# Swapping side chains on a minibinder for an ASCH domain-containing protein

Our starting design is a 63-residue minibinder whose three helices lie against an ASCH domain-containing protein from Parabacteroides distasonis.

Target: MIKTVTLYPGRYAYICPCGHPYQVMTLYRKTSNVAVYCFACKQQTGKHIRIMDQNIDFAVNSNNKLNGTYFTALRLHDPIKYCVGNVLTVSVKQQPRGKAKIIKVNSFTIDKVNDYISCLDSGLKADEYKTIIKKTYSGKGINWDKQLLDFCLFEQIDKR

Starting design: MKRRLTRRELRILRELEKQFAGDPDPDSPADRKVSRALREQLLLARENARRIWRILRKAIRGE

The predicted pose of the binder on its target:
């Protein structure tokens, strides 16, 4: 069964079952159940294609960090999305604000979140921030002893 | 306003640099950009809340 998702304007990353990665631009909000043509294997490969937006959304502008040229984010490990050089659309409550490029990533388990990281990223103490992270991803069955988080440093390159 | 960091703030900046898994190479333009970015973010944090400053000050003392 092909599931439908709501796509906001932006670039979406796909990985064909053959292993070939590619990206597709979505120009306007739509519902999608799209199989995507892969130039490497010459097939519509939608069954095993991973759909991933090139958007980083924030529930709030924590610590006003999105007002500066540079900001950090801490997200579940996703090395296709969170890699140096990748440009993401920045949004707050899914309202686009601009674009930012990842200039550095460090990956670690949640136990490495200390007061330096949490204060810079959220304005909270480490214990408070770790509790919020675990709550945000509750229901996913995450083993926090092994789950990597990606601590990303962004440079805003286009702000509205 | 002043864009200079105090000695304590410079120490905090060095700890933040360590959180990005590296010994920064001062001759590397990429590493200098990371250090500059963290400096700018720290300065923004300093302007926005005394609570943030208290948390960072306490963390540096606990070393």
């Amino acid at each position: 069964m092909i599931k439908t998702v709501t796509l906001y304007p932006g670039r979406y990353a796909y990985i064909c079952p053959c292993g070939h990665p590619y990206q597709v631009m979505t120009l306007y909000r739509k519902t999608s159940n799209v199989a995507v043509y892969c130039f490497a294997c010459k097939q519509q490969t939608g069954k095993h294609i991973r759909i991933m937006d090139q958007n980083i959304d924030f529930a709030v502008n924590s610590n006003n960090k999105l007002n500066g040229t540079y900001f950090t984010a801490l997200r579940l490990h996703d090395p296709i999305k969170y890699c140096v050089g990748n440009v993401l659309t920045v949004s707050v409550k899914q309202q686009p604000r601009g674009k930012a490029k990842i200039i550095k990533v460090n990956s670690f388990t949640i136990d490495k979140v200390n007061d330096y990281i949490s204060c810079l990223d959220s304005g909270l103490k480490a214990d408070e921030y770790k509790t919020i992270i675990k709550k945000t991803y509750s229901g996913k069955g995450i083993n926090w002893d092994k789950q990597l988080l990606d601590f990303c440093l962004f440079e805003q390159i286009d702000k509205r | 306003m002043k864009r200079r960091l105090t000695r304590r703030e410079l120490r905090i900046l060095r700890e933040l640099e360590k959180q990005f898994a590296g010994d920064p190479d001062p001759d590397s333009p990429a590493d200098r950009k990371v250090s500059r970015a963290l400096r700018e973010q720290l300065l923004l944090a300093r302007e926005n809340a005394r609570r943030i400053w208290r948390i960072l000050r306490k963390a540096i003392r606990g070393e």

The binder's first and third helices meet at the target's Tyr116, on a helix that also presents Cys119 and Leu120. The binder's second helix and Phe20, in the preceding loop, cover target strands bearing Tyr70, Lys104 and Leu153.

All structures and binding effects here are computed and would need confirming by experiment. Each design is compared with the baseline, the best design so far.

## Phe20Arg

Problem: Which is predicted to bind more strongly, Phe20Arg or the baseline?

Solution: The baseline, by far. The binder's Phe20 rests against the target's Lys104, Phe151, Cys152 and Leu153. With arginine, no reliable pose emerges. A positive charge probably suits this largely greasy patch poorly, especially beside a lysine.

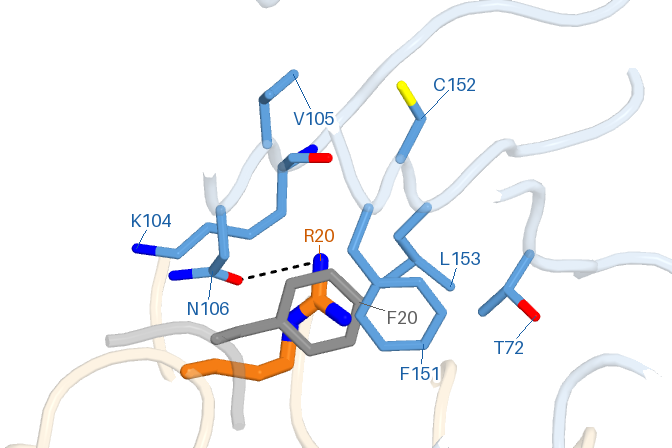
Phe20Arg near Lys104, Phe151 and Leu153, with the old side chain gray, the new one orange and target residues blue. Dashes in these pictures mark polar contacts in a single prediction; the description keeps to bonds found in a majority of the models.

## Phe20Tyr + Glu40Arg

Problem: Is predicted binding preserved, improved or reduced following Phe20Tyr + Glu40Arg?

Solution: Reduced. One swap adds a hydroxyl to the binder's loop ring, and the other reverses a helix 2 charge lying against the target's Tyr70. The resulting pose is too uncertain to interpret, and neither swap can be blamed alone.

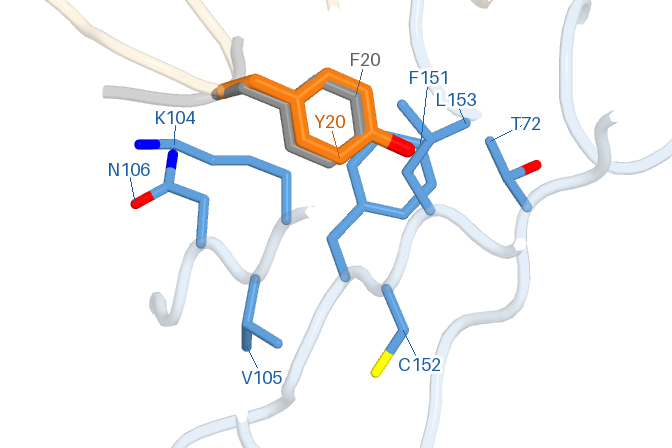
Phe20Tyr with the target's Lys104, Phe151, Cys152 and Leu153.

## Glu15Gln + Ala49Asn

Problem: If Glu15Gln + Ala49Asn were made, would predicted binding suffer?

Solution: No, it would improve. In helix 1, Gln15 leans on the target's Tyr116 as glutamate did, but without the charge. In the loop before helix 3, Asn49 grazes the target's Asn63, where alanine had no stable contact. Either could be helping, and both join the baseline.

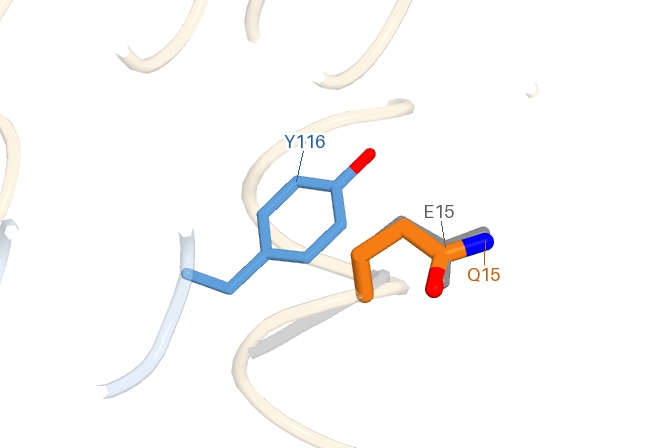
Glu15Gln beside the target's Tyr116.

## Ile52Ala

Problem: How does Ile52Ala rank against the baseline in predicted binding?

Solution: The variant appears stronger. Ile52, in helix 3, presses on the target's Asn63, Cys119 and Gly123, while alanine only brushes Cys119. Elsewhere, the binder's Ala21 reaches the target's Asn106. Perhaps the smaller side chain lets the binder settle more comfortably. Ala52 is carried forward.

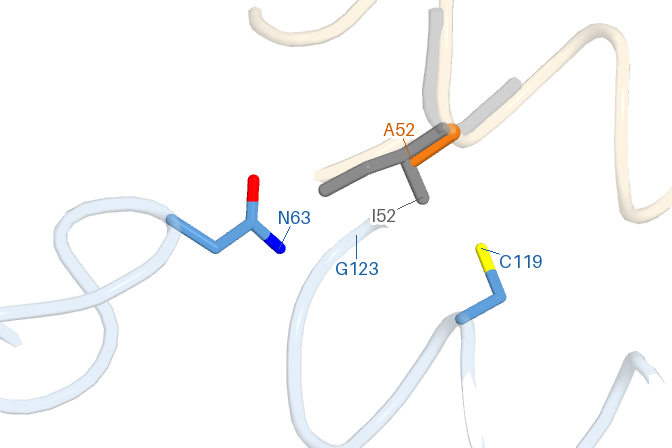
Ile52Ala with the target's Asn63, Cys119 and Gly123.

## Lys33Phe

Problem: Does Lys33Phe preserve, improve or reduce modelled binding?

Solution: It reduces it. Lys33, in helix 2, forms a salt bridge with the target's Glu155, despite sitting near the target's like-charged Lys101. Phenylalanine trades that for packing against Tyr70 and Ile103, and the binder's Asp31 also loses its bridge to the target's Lys104. The charge pairing seems worth more than the ring.

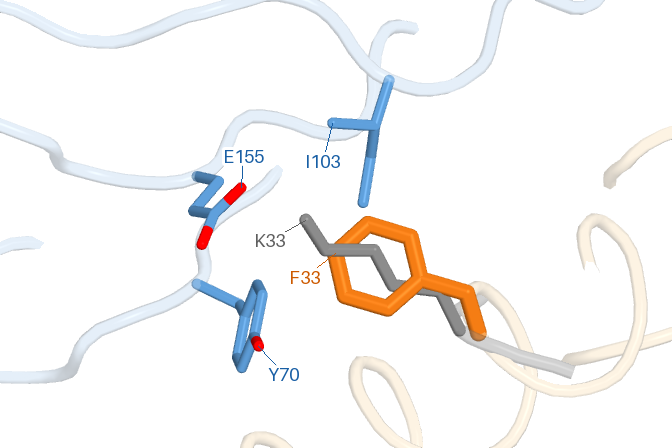
Lys33Phe among the target's Tyr70, Ile103 and Glu155.

## Gln41Ala

Problem: Would Gln41Ala be expected to hurt binding?

Solution: No, it would hold steady. Gln41, in helix 2, lies against the target's Tyr70 and Leu120, which alanine hardly reaches. The binder's Ala37 and Leu44 pick up contacts with the target's Leu153 and Lys65, possibly compensating. The baseline keeps glutamine.

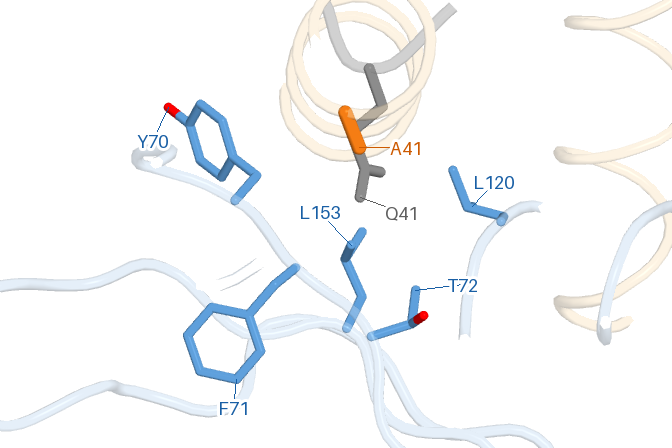
Gln41Ala near the target's Tyr70 and Leu120.

## Gln15Glu

Problem: Between Gln15Glu and the baseline, which has the stronger predicted binding?

Solution: The baseline. Both side chains touch the target's Tyr116, so that contact does not explain the difference. This reversal does isolate position 15, supporting a role for glutamine in the earlier paired gain. A neutral amide may be easier than a carboxylate to shield from water against the ring.

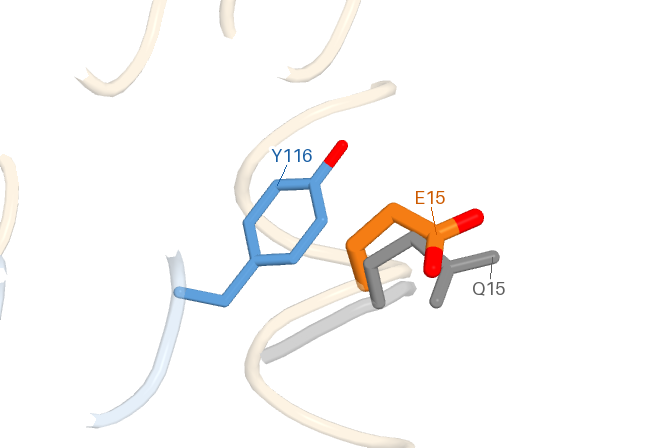
Gln15Glu next to the target's Tyr116.

## Phe20Val

Problem: Is computed binding preserved, improved or reduced with Phe20Val?

Solution: Preserved. Valine gives up the target's Cys152 but still reaches Lys104, Phe151 and Leu153. Set beside the arginine result, this suggests that nonpolar character matters more here than an aromatic ring. Phe20 stays in the baseline.

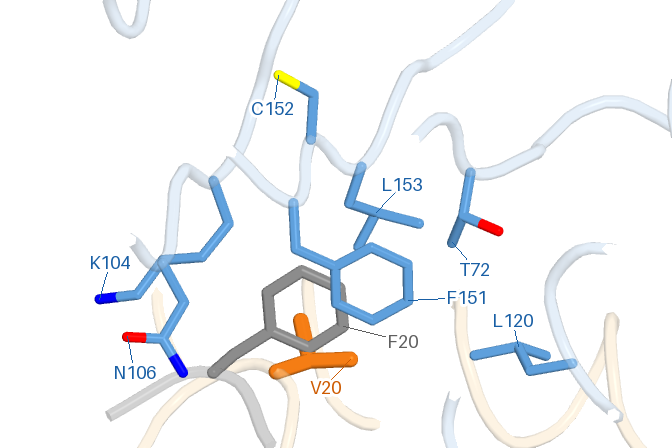
Phe20Val against the target's Lys104, Phe151, Cys152 and Leu153.

## Leu56Val

Problem: Would predicted binding suffer under Leu56Val?

Solution: Yes, severely. Both residues touch the target's Tyr116 and Cys119 from helix 3, although the binder's Gln19 now loses its hydrogen bond to the target's Asn114 and its contact with Tyr116. Valine is shorter and less comfortable in helices, so it may fill this site poorly and disturb the fit elsewhere.

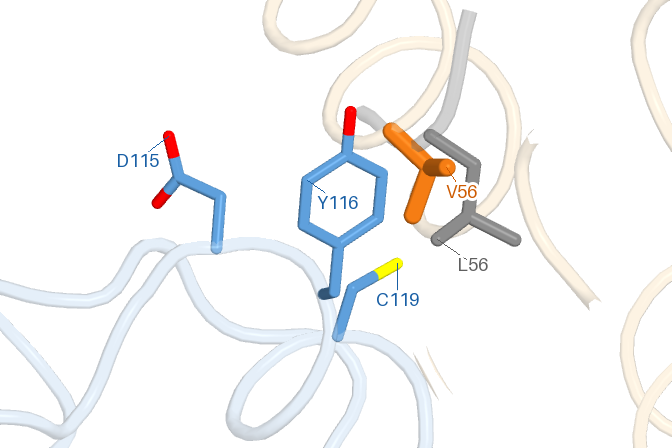
Leu56Val with the target's Asp115, Tyr116 and Cys119.

## Asn48Ser

Problem: Which do the predictions favor, Asn48Ser or the baseline?

Solution: The variant appears much stronger. Asn48, at the end of helix 2, has no lasting hold on the target. Serine nestles against the target's Asn63 and Asn64, hydrogen bonding to the backbone of the former and to the latter as well. Its short reach seems to put the hydroxyl just where this polar loop can use it. Ser48 joins the baseline.

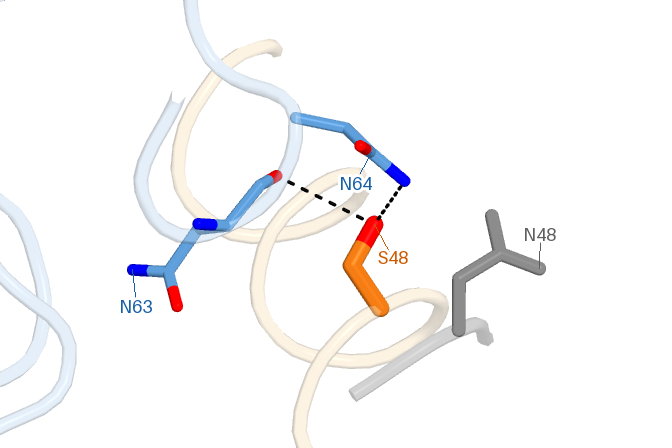
Asn48Ser beside the target's Asn63 and Asn64.

## Val34Ile

Problem: Following Val34Ile, is predicted binding preserved, improved or reduced?

Solution: Preserved. Isoleucine occupies the same helix 2 position against the target's Lys104 and Leu153. The site apparently has room for the extra carbon without rewarding it, so valine remains.

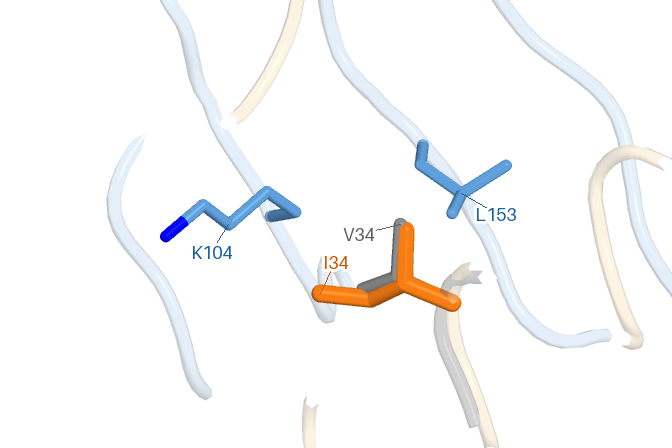
Val34Ile with the target's Lys104 and Leu153.

## Ile60Glu

Problem: If Ile60Glu were made, would modelled binding suffer?

Solution: Yes. Near the end of helix 3, Ile60 both packs against the target's Tyr116 and hydrogen bonds to it through the binder's backbone. Glutamate keeps only the hydrogen bond, and the binder's Ala52 slips off the target's Cys119. A negative charge may be unwelcome beside this ring.

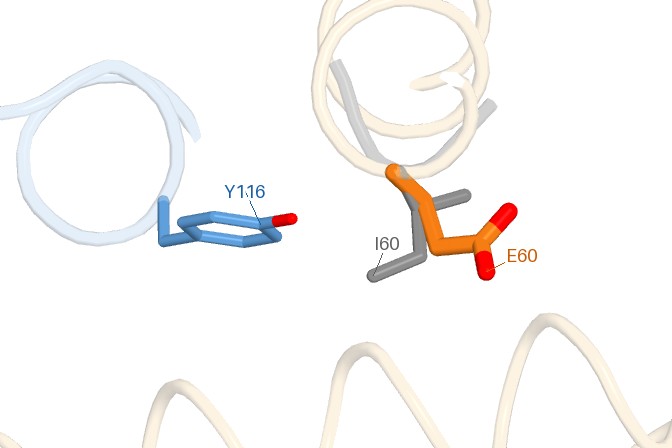
Ile60Glu near the target's Tyr116.

## Leu38Ser

Problem: Does Leu38Ser or the baseline rank higher in predicted binding?

Solution: The baseline, by a wide margin. Leu38, in helix 2, only skims the target's Thr72, Leu120 and Leu153. Yet with serine those contacts vanish, the pose shifts, and the binder's Phe20 leaves the target's Lys104 and Cys152. Leucine probably supports the nonpolar packing that positions its neighbors.

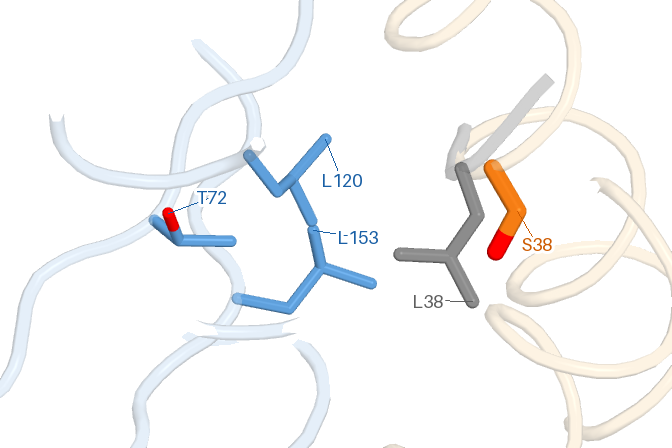
Leu38Ser with the target's Thr72, Leu120 and Leu153.

## Ala21Gln

Problem: Does Ala21Gln leave expected binding preserved, improved or reduced?

Solution: Preserved. This binder loop position exchanges a glancing contact with the target's Asn106 for one with Lys104. It seems too peripheral for the longer side chain to matter, and alanine stays.

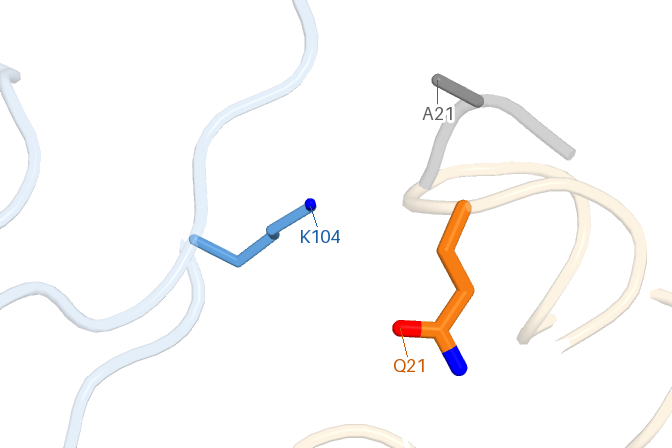
Ala21Gln near the target's Lys104, with the old binder laid onto the new pose.

## Glu40Lys + Leu44Ile

Problem: Would Glu40Lys + Leu44Ile weaken predicted binding?

Solution: No, it would hold steady. In helix 2, Lys40 lies against the target's Tyr70 as glutamate did, while Ile44 keeps the target's Asn64 but loses Lys65. A positive charge at position 40 is therefore tolerated, at least in this pairing. Neither swap is kept.

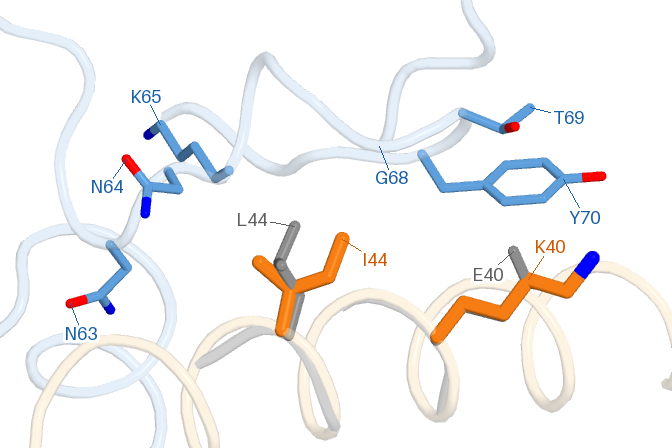
Glu40Lys + Leu44Ile with the target's Asn64, Lys65 and Tyr70.

## Leu56Phe

Problem: Where does Leu56Phe stand against the baseline in modelled binding?

Solution: The baseline binds more strongly in the model. Phenylalanine keeps the target's Tyr116 and Cys119 and adds Leu120. However, the binder's Leu42 loses Leu120, and its Ser48 loses the hydrogen bond to the target's Asn64. With valine also disfavored, this site seems to need leucine's particular size and shape.

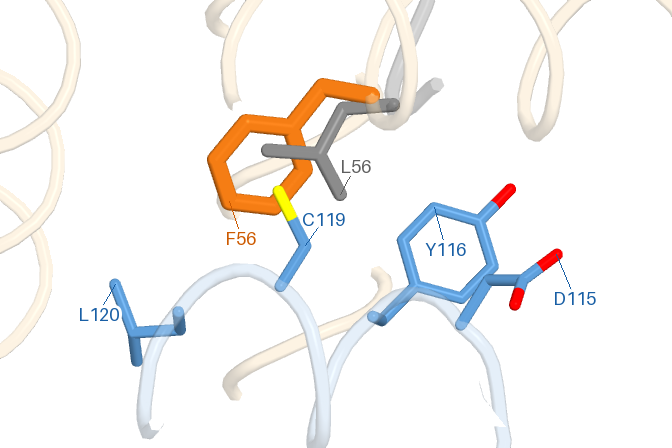
Leu56Phe among the target's Tyr116, Cys119 and Leu120.

## Arg8Gln + Glu63Gln

Problem: Is predicted binding preserved, improved or reduced by Arg8Gln + Glu63Gln?

Solution: Preserved. Position 8, in helix 1, makes no stable target contact either way. At the binder's tail, Gln63 retains glutamate's hydrogen bond to the target's Tyr116 but not its packing. Neither charge looks essential when both go together, and the baseline is unchanged.

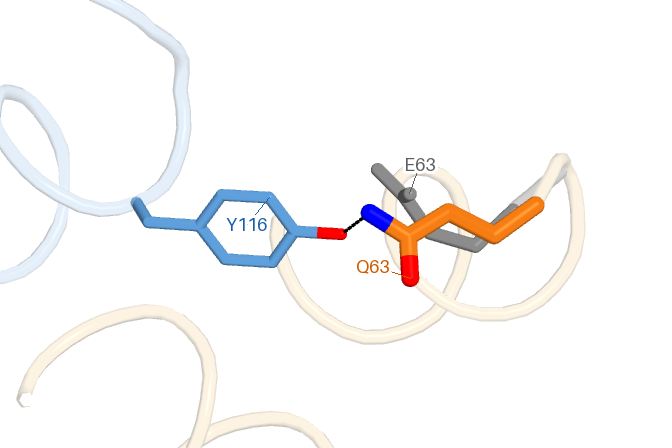
Glu63Gln beside the target's Tyr116.

## Ile60Val

Problem: Would binding be expected to suffer with Ile60Val?

Solution: No, it would hold steady. Like glutamate, valine keeps the backbone hydrogen bond to the target's Tyr116 and loses the packing. Glutamate's penalty therefore more likely comes from its charge or polarity than from the missing contact. Ile60 is retained.

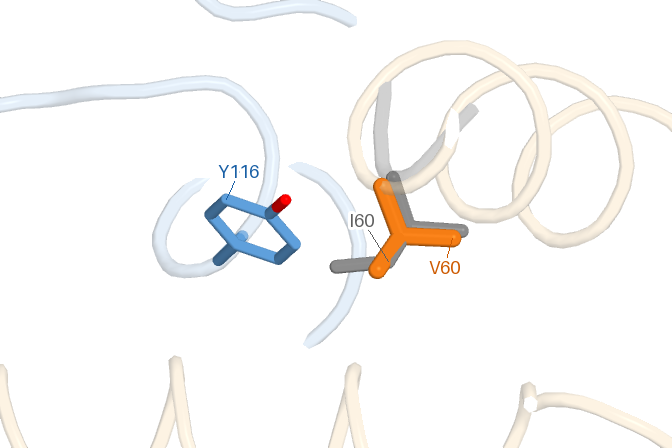
Ile60Val near the target's Tyr116.

## The final design and what the target wants

The best design carries Glu15Gln + Asn48Ser + Ala49Asn + Ile52Ala. It is predicted to bind far better than the start, with a confidently modelled interface.

Final design: MKRRLTRRELRILRQLEKQFAGDPDPDSPADRKVSRALREQLLLARESNRRAWRILRKAIRGE

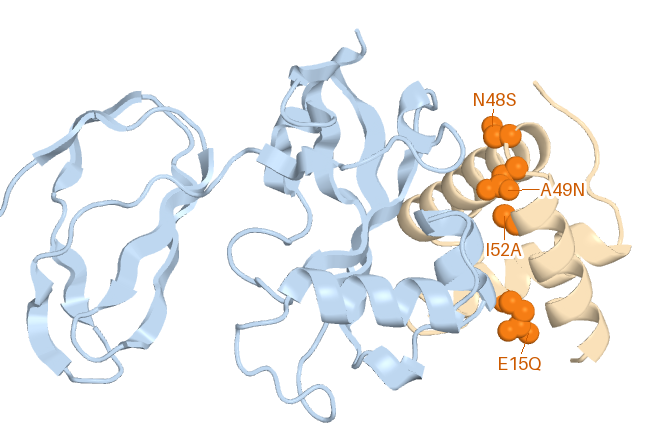
The whole final complex, with the target pale blue, the binder pale orange and side chains that differ from the start as orange spheres.

Around the target's Tyr116 and Cys119, the predictions favor close, uncharged packing from the binder: leucine at 56, glutamine over glutamate at 15, isoleucine or valine at 60, and alanine over isoleucine at 52.

At the target's Asn63 and Asn64 loop, they favor a short hydrogen-bonding side chain, with serine at binder position 48 giving the largest gain. The binder's Asn49 also hydrogen bonds to Asn63 in the final model, though its contribution is never isolated.

Over the strands bearing the target's Lys104 and Leu153, they favor nonpolar binder residues: phenylalanine or valine at 20, valine or isoleucine at 34, and leucine at 38. The binder's Lys33 adds a salt bridge to the target's Glu155.

The predictions are most against arginine at binder position 20, serine at 38 and valine at 56. They also discourage phenylalanine at 33 or 56, and glutamate at 15 or 60.